The target is a metazoan DJ-1/PfpI domain-containing protein, possibly just one domain of it.

Target sequence: MTTKRVGILAEFNYEDLELWYPYYRLREEGFETFTIGPEQGKTYNSKHGYPCKAEVGIDDVNHEDLAALIIPGGFAPDYWRRDKRFLDLVKNMYQSGMYTRIAFRTT

Starting nanobody binder, numbered sequentially along the chain: QVQLVESGGALVQPGGSLRLSCAASGFISSALFIRWYRQAPGKEREWVAGMNVRDDVTSYEDSVKGRFTISRDDARNTVYLQMNSLKPEDTAVYYCNVFKRRDYWGQGTQVTVSS

Co-folded model of the target and the binder:
């Protein structure tokens, strides 16, 4: 099956465990899990300064290659609402019937 | 750009072994995932084995676990699939796949396991 890929969004001030827990847990279950950021190869630090490199840039993501999209907390709704590329990805995942797990939010 | 060429497919008797090679024109060491797929006549292409290049963690489809081994040689820029204890149901065209921002595919190599 070529649909065992999972994208996890990385962005400035991401919530550490909401990114890294699913990253490693899904790898253990046999999913090919990779990070997606606004710019390929750029490093985005968590709320606690922990670095996450964007392995793929959002401009290069094909929603048809993803079985799921994970959106960690730390993305304020205003950030993703302002970025059309992100909104299009989420919309396309939803319209394709693929699993999308949106945002653990911090209070 | 990455070009991939598979080789090593052959006719072999049940219980035999083959080693498939996938020569790449680009850098495999900079990929995220490398994988082998296979497609038997009249069937969908199916995943066989994969490797996360970052940490060399491998995974296998249940029917090939313990018989097949995916590996790589960065100096030769080549991916391998060692196939042992071959069975007639392993008969297929085997495809190499490399993911680096996007998928790259080879043309395939035919493996036939028959008495």
């Amino acid at each position: 099956m070529t649909t065992k890929r999972v994208g996890i969004l990385a962005e400035f001030n991401y919530e550490d465990l909401e990114l890294w827990y699913p990253y490693y847990r899904l790898r253990e279950e046999g999913f090919e899990t990779f990070t997606i950021g606004p710019e390929q190869g750029k490093t985005y630090n968590s709320k606690h300064g922990y670095p996450c490199k964007a392995e793929v840039g959002i401009d290069d993501v094909n929603h048809e290659d993803l079985a799921a999209l994970i959106i960690p907390g730390g993305f304020a709704p205003d950030y993703w609402r302002r970025d059309k590329r992100f909104l299009d990805l989420v919309k396309n995942m939803y319209q394709s019937g693929m699993y999308t797990r949106i945002a653990f939010r911090t209070t | 750009q990455v070009q991939l060429v598979e080789s090593g497919g052959a006719l072999v008797q049940p219980g035999g072994s083959l080693r498939l090679s996938c020569a790449a024109s680009g850098f495999i060491s900079s990929a995220l995932f490398i994988r082998w797929y296979r497609q038997a006549p009249g069937k969908e292409r199916e995943w066989v084995a994969g490797m996360n290049v970052r940490d060399d963690v491998t995974s296998y489809e249940d029917s090939v676990k313990g018989r097949f081994t995916i590996s790589r040689d960065d100096a030769r820029n080549t991916v391998y699939l060692q196939m042992n204890s071959l069975k007639p149901e392993d008969t297929a065209v085997y495809y190499c796949n490399v993911f680096k921002r996007r998928d790259y595919w080879g043309q395939g190599t035919q493996v036939t396991v028959s008495s």

All structures and binding effects here are computed rather than measured, and the predictions may be mistaken.

What does L32G+F99Y+R101G do to the starting design, the first reference? The binder's Leu32 (CDR1) packs against target Phe34 and Glu55. In CDR3, Phe99 rests on target Arg5 and Phe34, while Arg101 touches Gln40 and forms a salt bridge with Asp60.

Result: Computed binding goes down, and no reliable pose emerges. The glycines may remove useful packing, but the mutations cannot be judged separately.

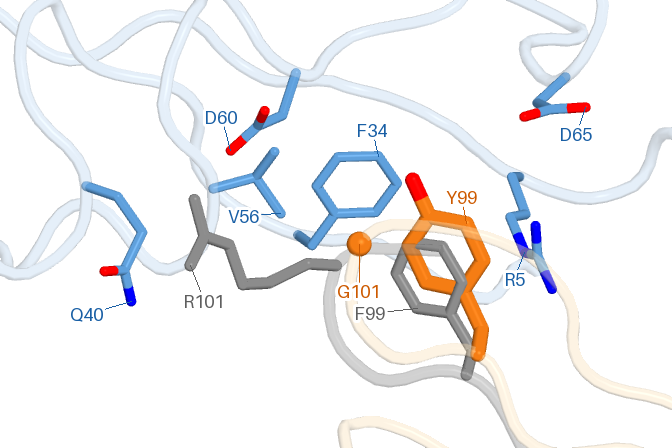
F99Y and R101G near target Arg5, Phe34, Gln40 and Asp60, with old side chains gray, new ones orange and target residues blue. These views use one predicted model apiece and draw its polar contacts as dashes; the text counts only contacts that most of the models share.

What happens with L32I alone, at the binder leucine lying against target Phe34 and Glu55?

Result: It is predicted to be tolerated, with no clear gain, so the reference stays. Ile32 keeps only the Glu55 contact, while binder Phe33 picks up target Thr33. A similarly sized aliphatic side chain apparently serves about as well.

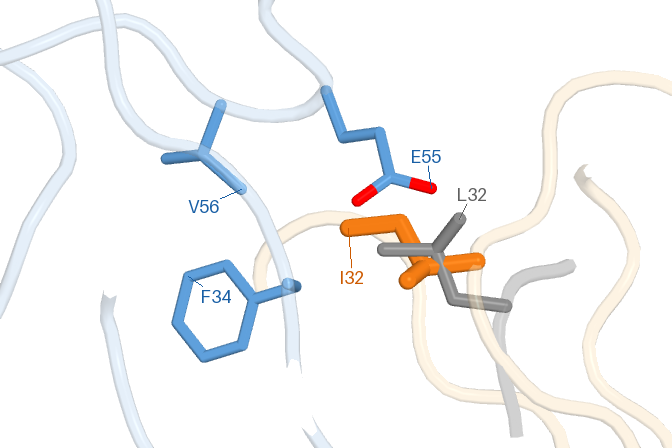
L32I beside target Phe34 and Glu55.

How does R35L+N52F+F99G fare? Binder Arg35 (CDR1) pairs with target Glu32 despite the like charge of nearby Arg5. Binder Asn52 (CDR2) grazes target Arg27, and Phe99 covers Arg5 and Phe34.

Result: The variant underperforms in silico and cannot be placed with confidence. Losing a salt bridge and an aromatic ring together is a plausible cause.

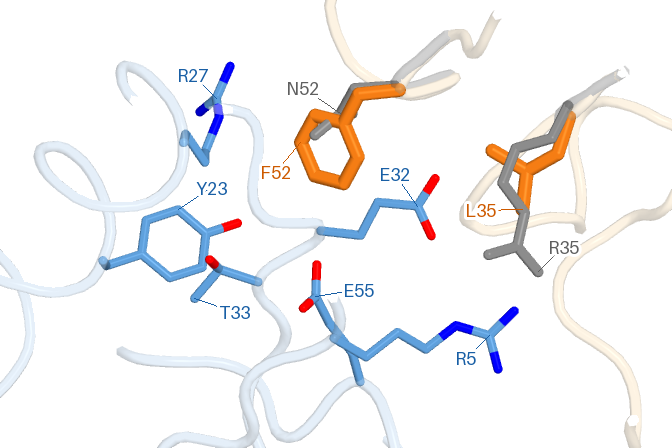
R35L and N52F near target Arg5, Arg27 and Glu32.

What follows from N52I+R54K+D55E, all in CDR2? Binder Asn52 brushes target Arg27, Arg54 hydrogen-bonds to Tyr23 and pairs with Glu55, and binder Asp55 forms a salt bridge with Arg27.

Result: The modelled interaction gets weaker, leaving the pose uncertain. Every charge is preserved, so side-chain shape or the polarity of position 52 may matter.

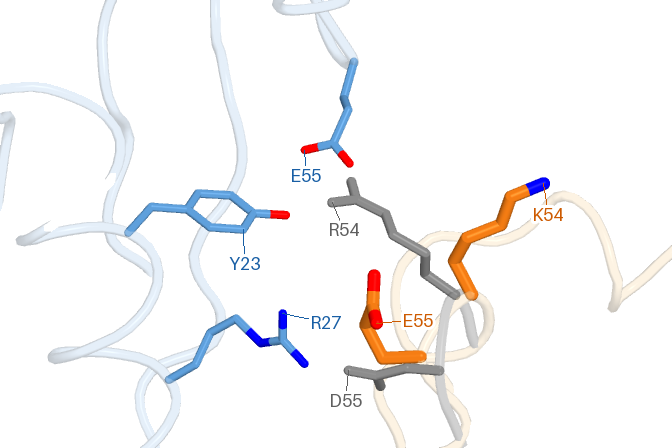
R54K and D55E near target Tyr23, Arg27 and Glu55.

What about F33V, where the binder's CDR1 ring lies against target Glu32 and Phe34?

Result: This is a poorer predicted binder, without a dependable pose. Valine is hydrophobic but probably too small to cover this stretch of the target.

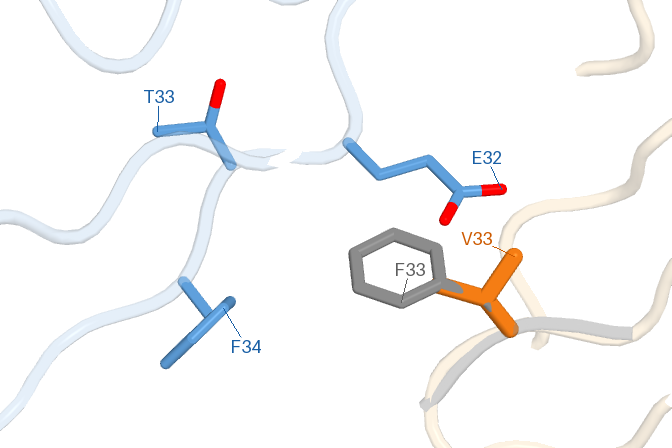
F33V beside target Glu32, Thr33 and Phe34.

What is the effect of R101Y, at the binder arginine that touches target Gln40 and pairs with Asp60?

Result: The variant outperforms in silico and becomes the reference. Tyr101 keeps the Gln40 packing and gives up the salt bridge. A flat ring may suit the glutamine better than a flexible, charged chain does, though the contacts alone do not explain the gain.

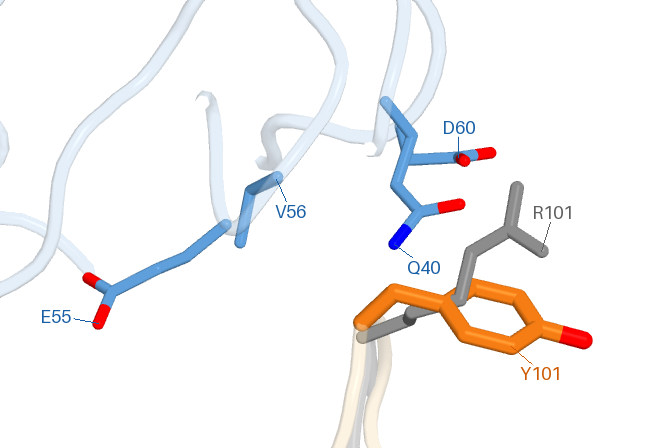
R101Y beside target Gln40 and Asp60.

How does the Tyr101 reference respond to R35D+D55P+F99Q? Binder Arg35 now hydrogen-bonds to the backbone of target Thr3 besides pairing with Glu32. Binder Asp55 pairs with target Arg27, and Phe99 packs on Arg5, Phe34 and Val56.

Result: Computed binding goes down sharply, with no trustworthy pose. Asp35 could repel target Glu32, while the other mutations remove a charge partner and a hydrophobic ring.

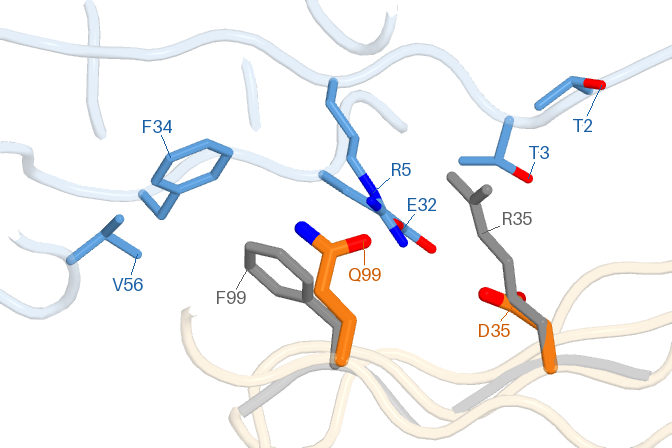
F99Q and R35D near target Thr3, Arg5, Glu32 and Phe34.

What comes of R35W+N52D+D55E? Binder Arg35 engages target Thr3 and Glu32, while Asn52 skims Arg27 and Asp55 pairs with it.

Result: The combination is predicted to be very damaging, and its placement is unresolved. Extra negative charge near target Arg27 may not make up for losing the arginine's polar bonds.

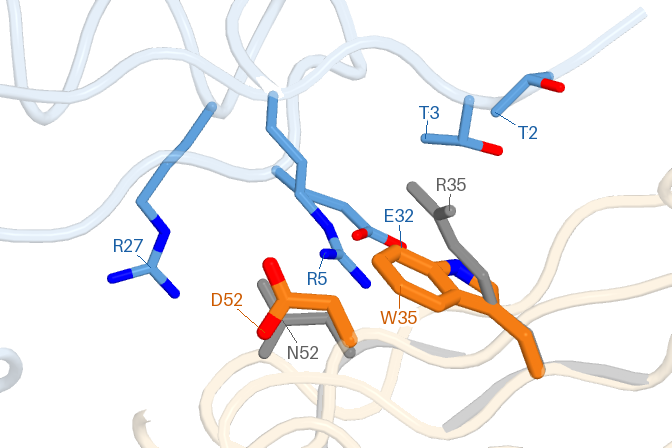
R35W and N52D near target Thr3, Arg27 and Glu32.

What does N97Y do at a binder CDR3 position that only just reaches target Arg5?

Result: The modelled interaction gets much weaker, and no convincing pose is found. Such a light contact explains little, though the ring might crowd its neighbours.

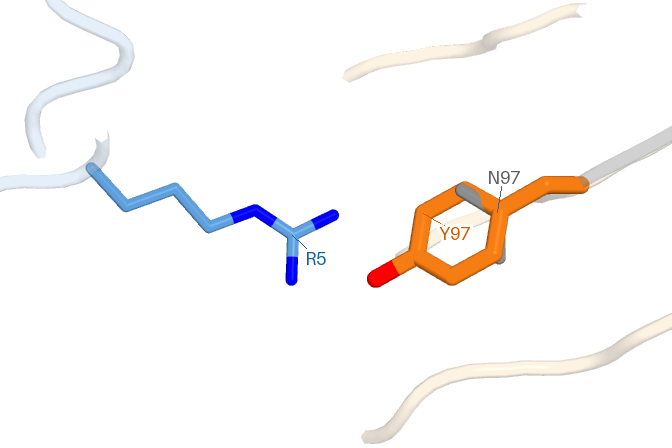
N97Y beside target Arg5.

How does R54L+S59M+F99G compare? Binder Arg54 bonds to target Tyr23 and Glu55, close to the like-charged Arg27. Binder Ser59 (CDR2) grazes target Thr3, and Phe99 rests on Arg5, Phe34 and Val56.

Result: It underperforms badly in silico, with no settled pose. Polar bonds and aromatic packing are removed together, and either loss could be responsible.

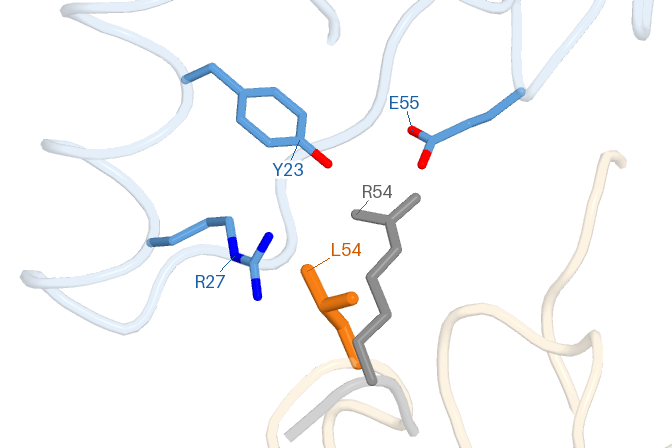
R54L near target Tyr23, Arg27 and Glu55.

And F33D+R35H+R54G? Binder Phe33 lies on target Glu32 and Phe34, Arg35 holds Thr3 and Glu32, and Arg54 reaches Tyr23 and Glu55.

Result: This is a far poorer predicted binder whose position is unclear. Asp33 would put an acid beside target Glu32 just as the binder loses the arginine that pairs with it, a likely contributor.

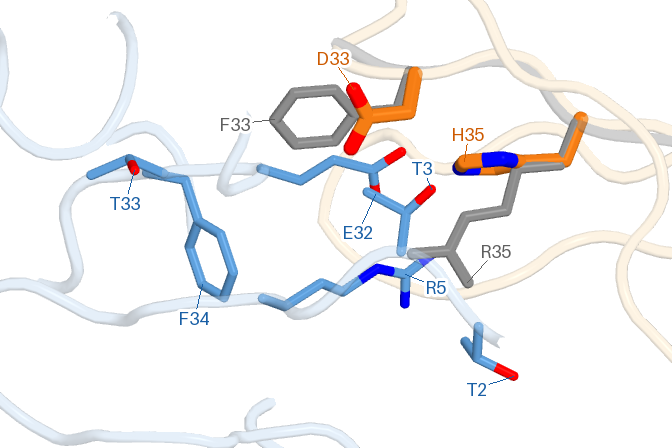
F33D and R35H near target Thr3, Glu32 and Phe34.

What happens with L32F, now that the binder's leucine packs only against target Glu55?

Result: Computed binding drops steeply, and the pose becomes unreliable. Since isoleucine was tolerated earlier, the ring may be too bulky for this spot.

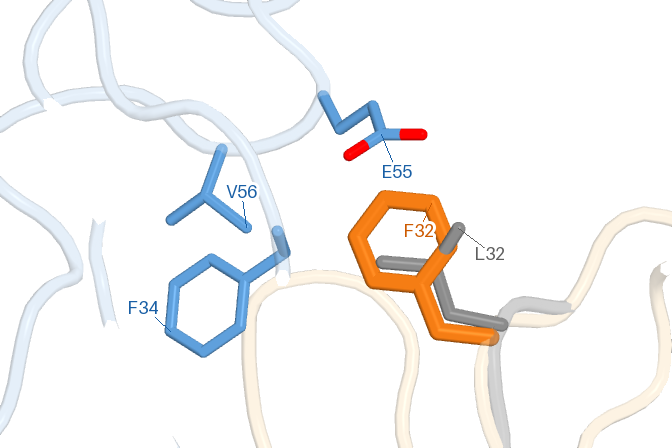
L32F beside target Phe34 and Glu55.

What about R54W alone, replacing the binder arginine that bonds to target Tyr23 and Glu55?

Result: The mutation is predicted to be highly damaging, and yields no credible pose. Tryptophan probably cannot reproduce arginine's reach and hydrogen-bonding geometry.

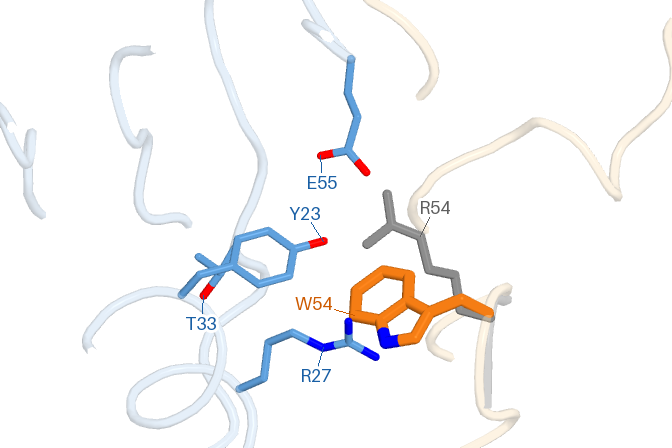
R54W beside target Tyr23, Arg27 and Glu55.

How does N52I fare by itself, where the binder's asparagine makes glancing contact with target Arg27?

Result: The variant falls far below the reference in silico and lacks a clear pose. A branched, nonpolar side chain may disturb CDR2 or fit this polar surface poorly.

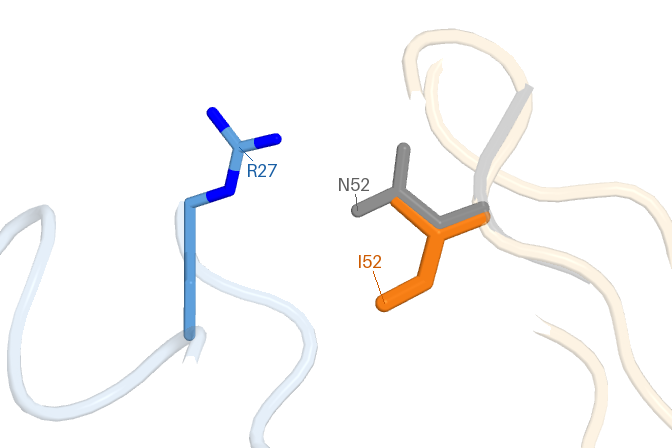
N52I beside target Arg27.

What does L32Q do to the binder leucine resting on target Glu55?

Result: The modelled interaction weakens greatly, with the placement in doubt. Glutamine could in principle hydrogen-bond to glutamate, but the position seems to prefer compact aliphatic packing.

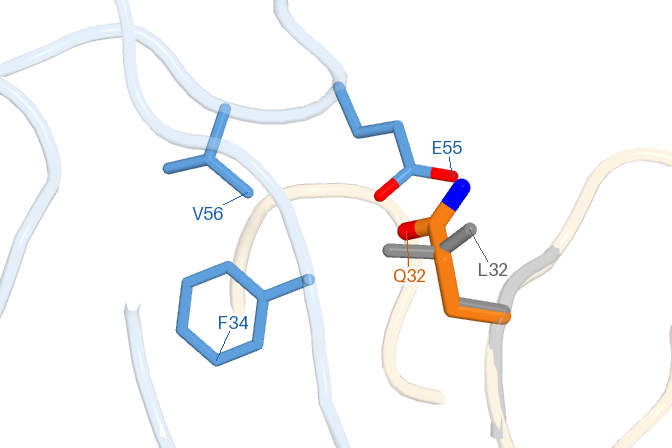
L32Q beside target Phe34 and Glu55.

What is the effect of I34L+N52Q+V57M? Binder Ile34 (CDR1) and Val57 (CDR2) have no consistent target contact, and Asn52 lightly touches target Arg27.

Result: Computed binding goes up substantially, and all three mutations enter the reference. Gln52 hydrogen-bonds to the backbone of target Arg27, Met57 packs on Glu28 and Gly30, and Leu34 grazes Glu32. Binder Phe33 adds contacts with target Arg5 and Thr33, while Arg54 loses its salt bridge to Glu55. The longer CDR2 side chains probably reach a helix end and loop that were barely used, but no single mutation can be credited.

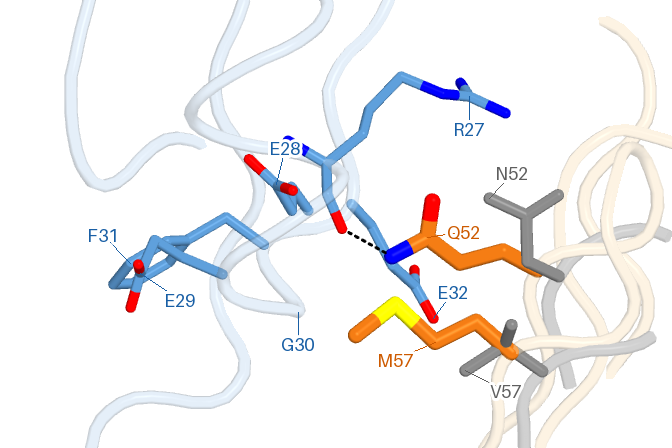
N52Q and V57M near target Arg27, Glu28 and Gly30.

How does this reference respond to F33H? The binder's phenylalanine now packs on target Arg5, Glu32, Thr33 and Phe34.

Result: It is a much poorer predicted binder. His33 hydrogen-bonds to target Arg5, Glu32 and the Thr33 backbone, and binder Gln52 gains contacts with Phe31 and Glu32. However, position 33 no longer packs on target Phe34, and Met57 loses Glu28. As valine also suggested, a large hydrophobic ring seems to matter here, more than added hydrogen bonds.

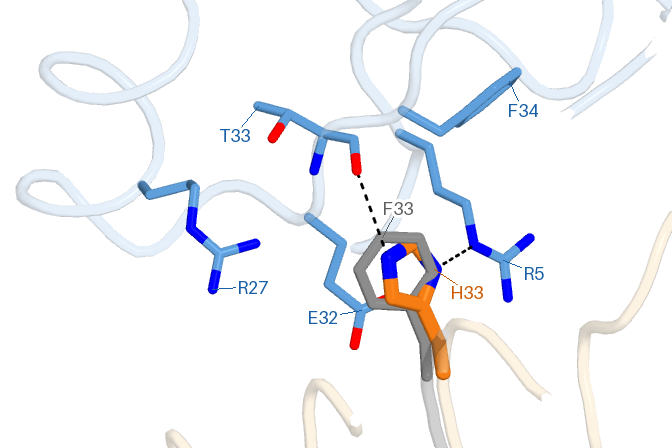
F33H beside target Arg5, Glu32, Thr33 and Phe34.

The best design overall carries I34L+N52Q+V57M+R101Y. It far outperforms the start in silico, although its modelled interface is only moderately confident.

Final sequence: QVQLVESGGALVQPGGSLRLSCAASGFISSALFLRWYRQAPGKEREWVAGMQVRDDMTSYEDSVKGRFTISRDDARNTVYLQMNSLKPEDTAVYYCNVFKYRDYWGQGTQVTVSS

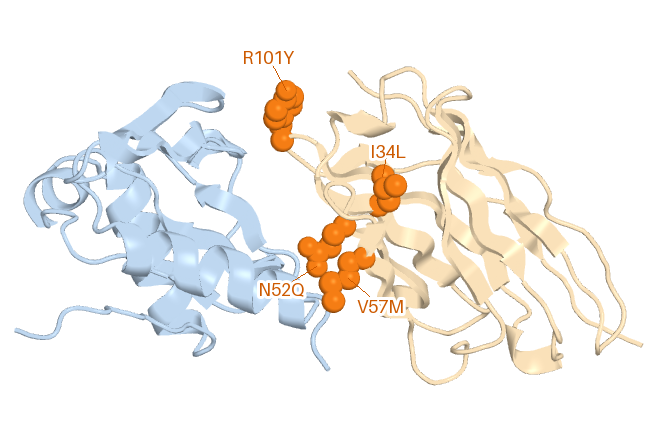
The final complex, with the target pale blue, the binder pale orange and the changed side chains as orange spheres.

So what does this target want from a binder? The predictions favor phenylalanines at binder positions 33 and 99 over target Arg5 and Phe34, though position 99 was only changed in combinations. They favor leucine or isoleucine at 32 against target Glu55, and tyrosine at 101 against Gln40.

Around this packing, the best design uses binder Arg35 for target Glu32 and the Thr3 backbone, Arg54 for Tyr23 and Tyr24, Arg102 for Asp60, and Asp103 for Arg5, while framework Trp47 rests on Thr3. Near target Arg27 to Gly30, the predictions favor a long polar Gln52 and a long hydrophobic Met57, introduced together with Leu34.

They disfavor a smaller or polar residue at binder position 33, phenylalanine or glutamine at 32, isoleucine at 52, tryptophan at 54 and tyrosine at 97. Extra hydrogen bonds or salt bridges do not by themselves make a better predicted binder, particularly when they cost aromatic packing.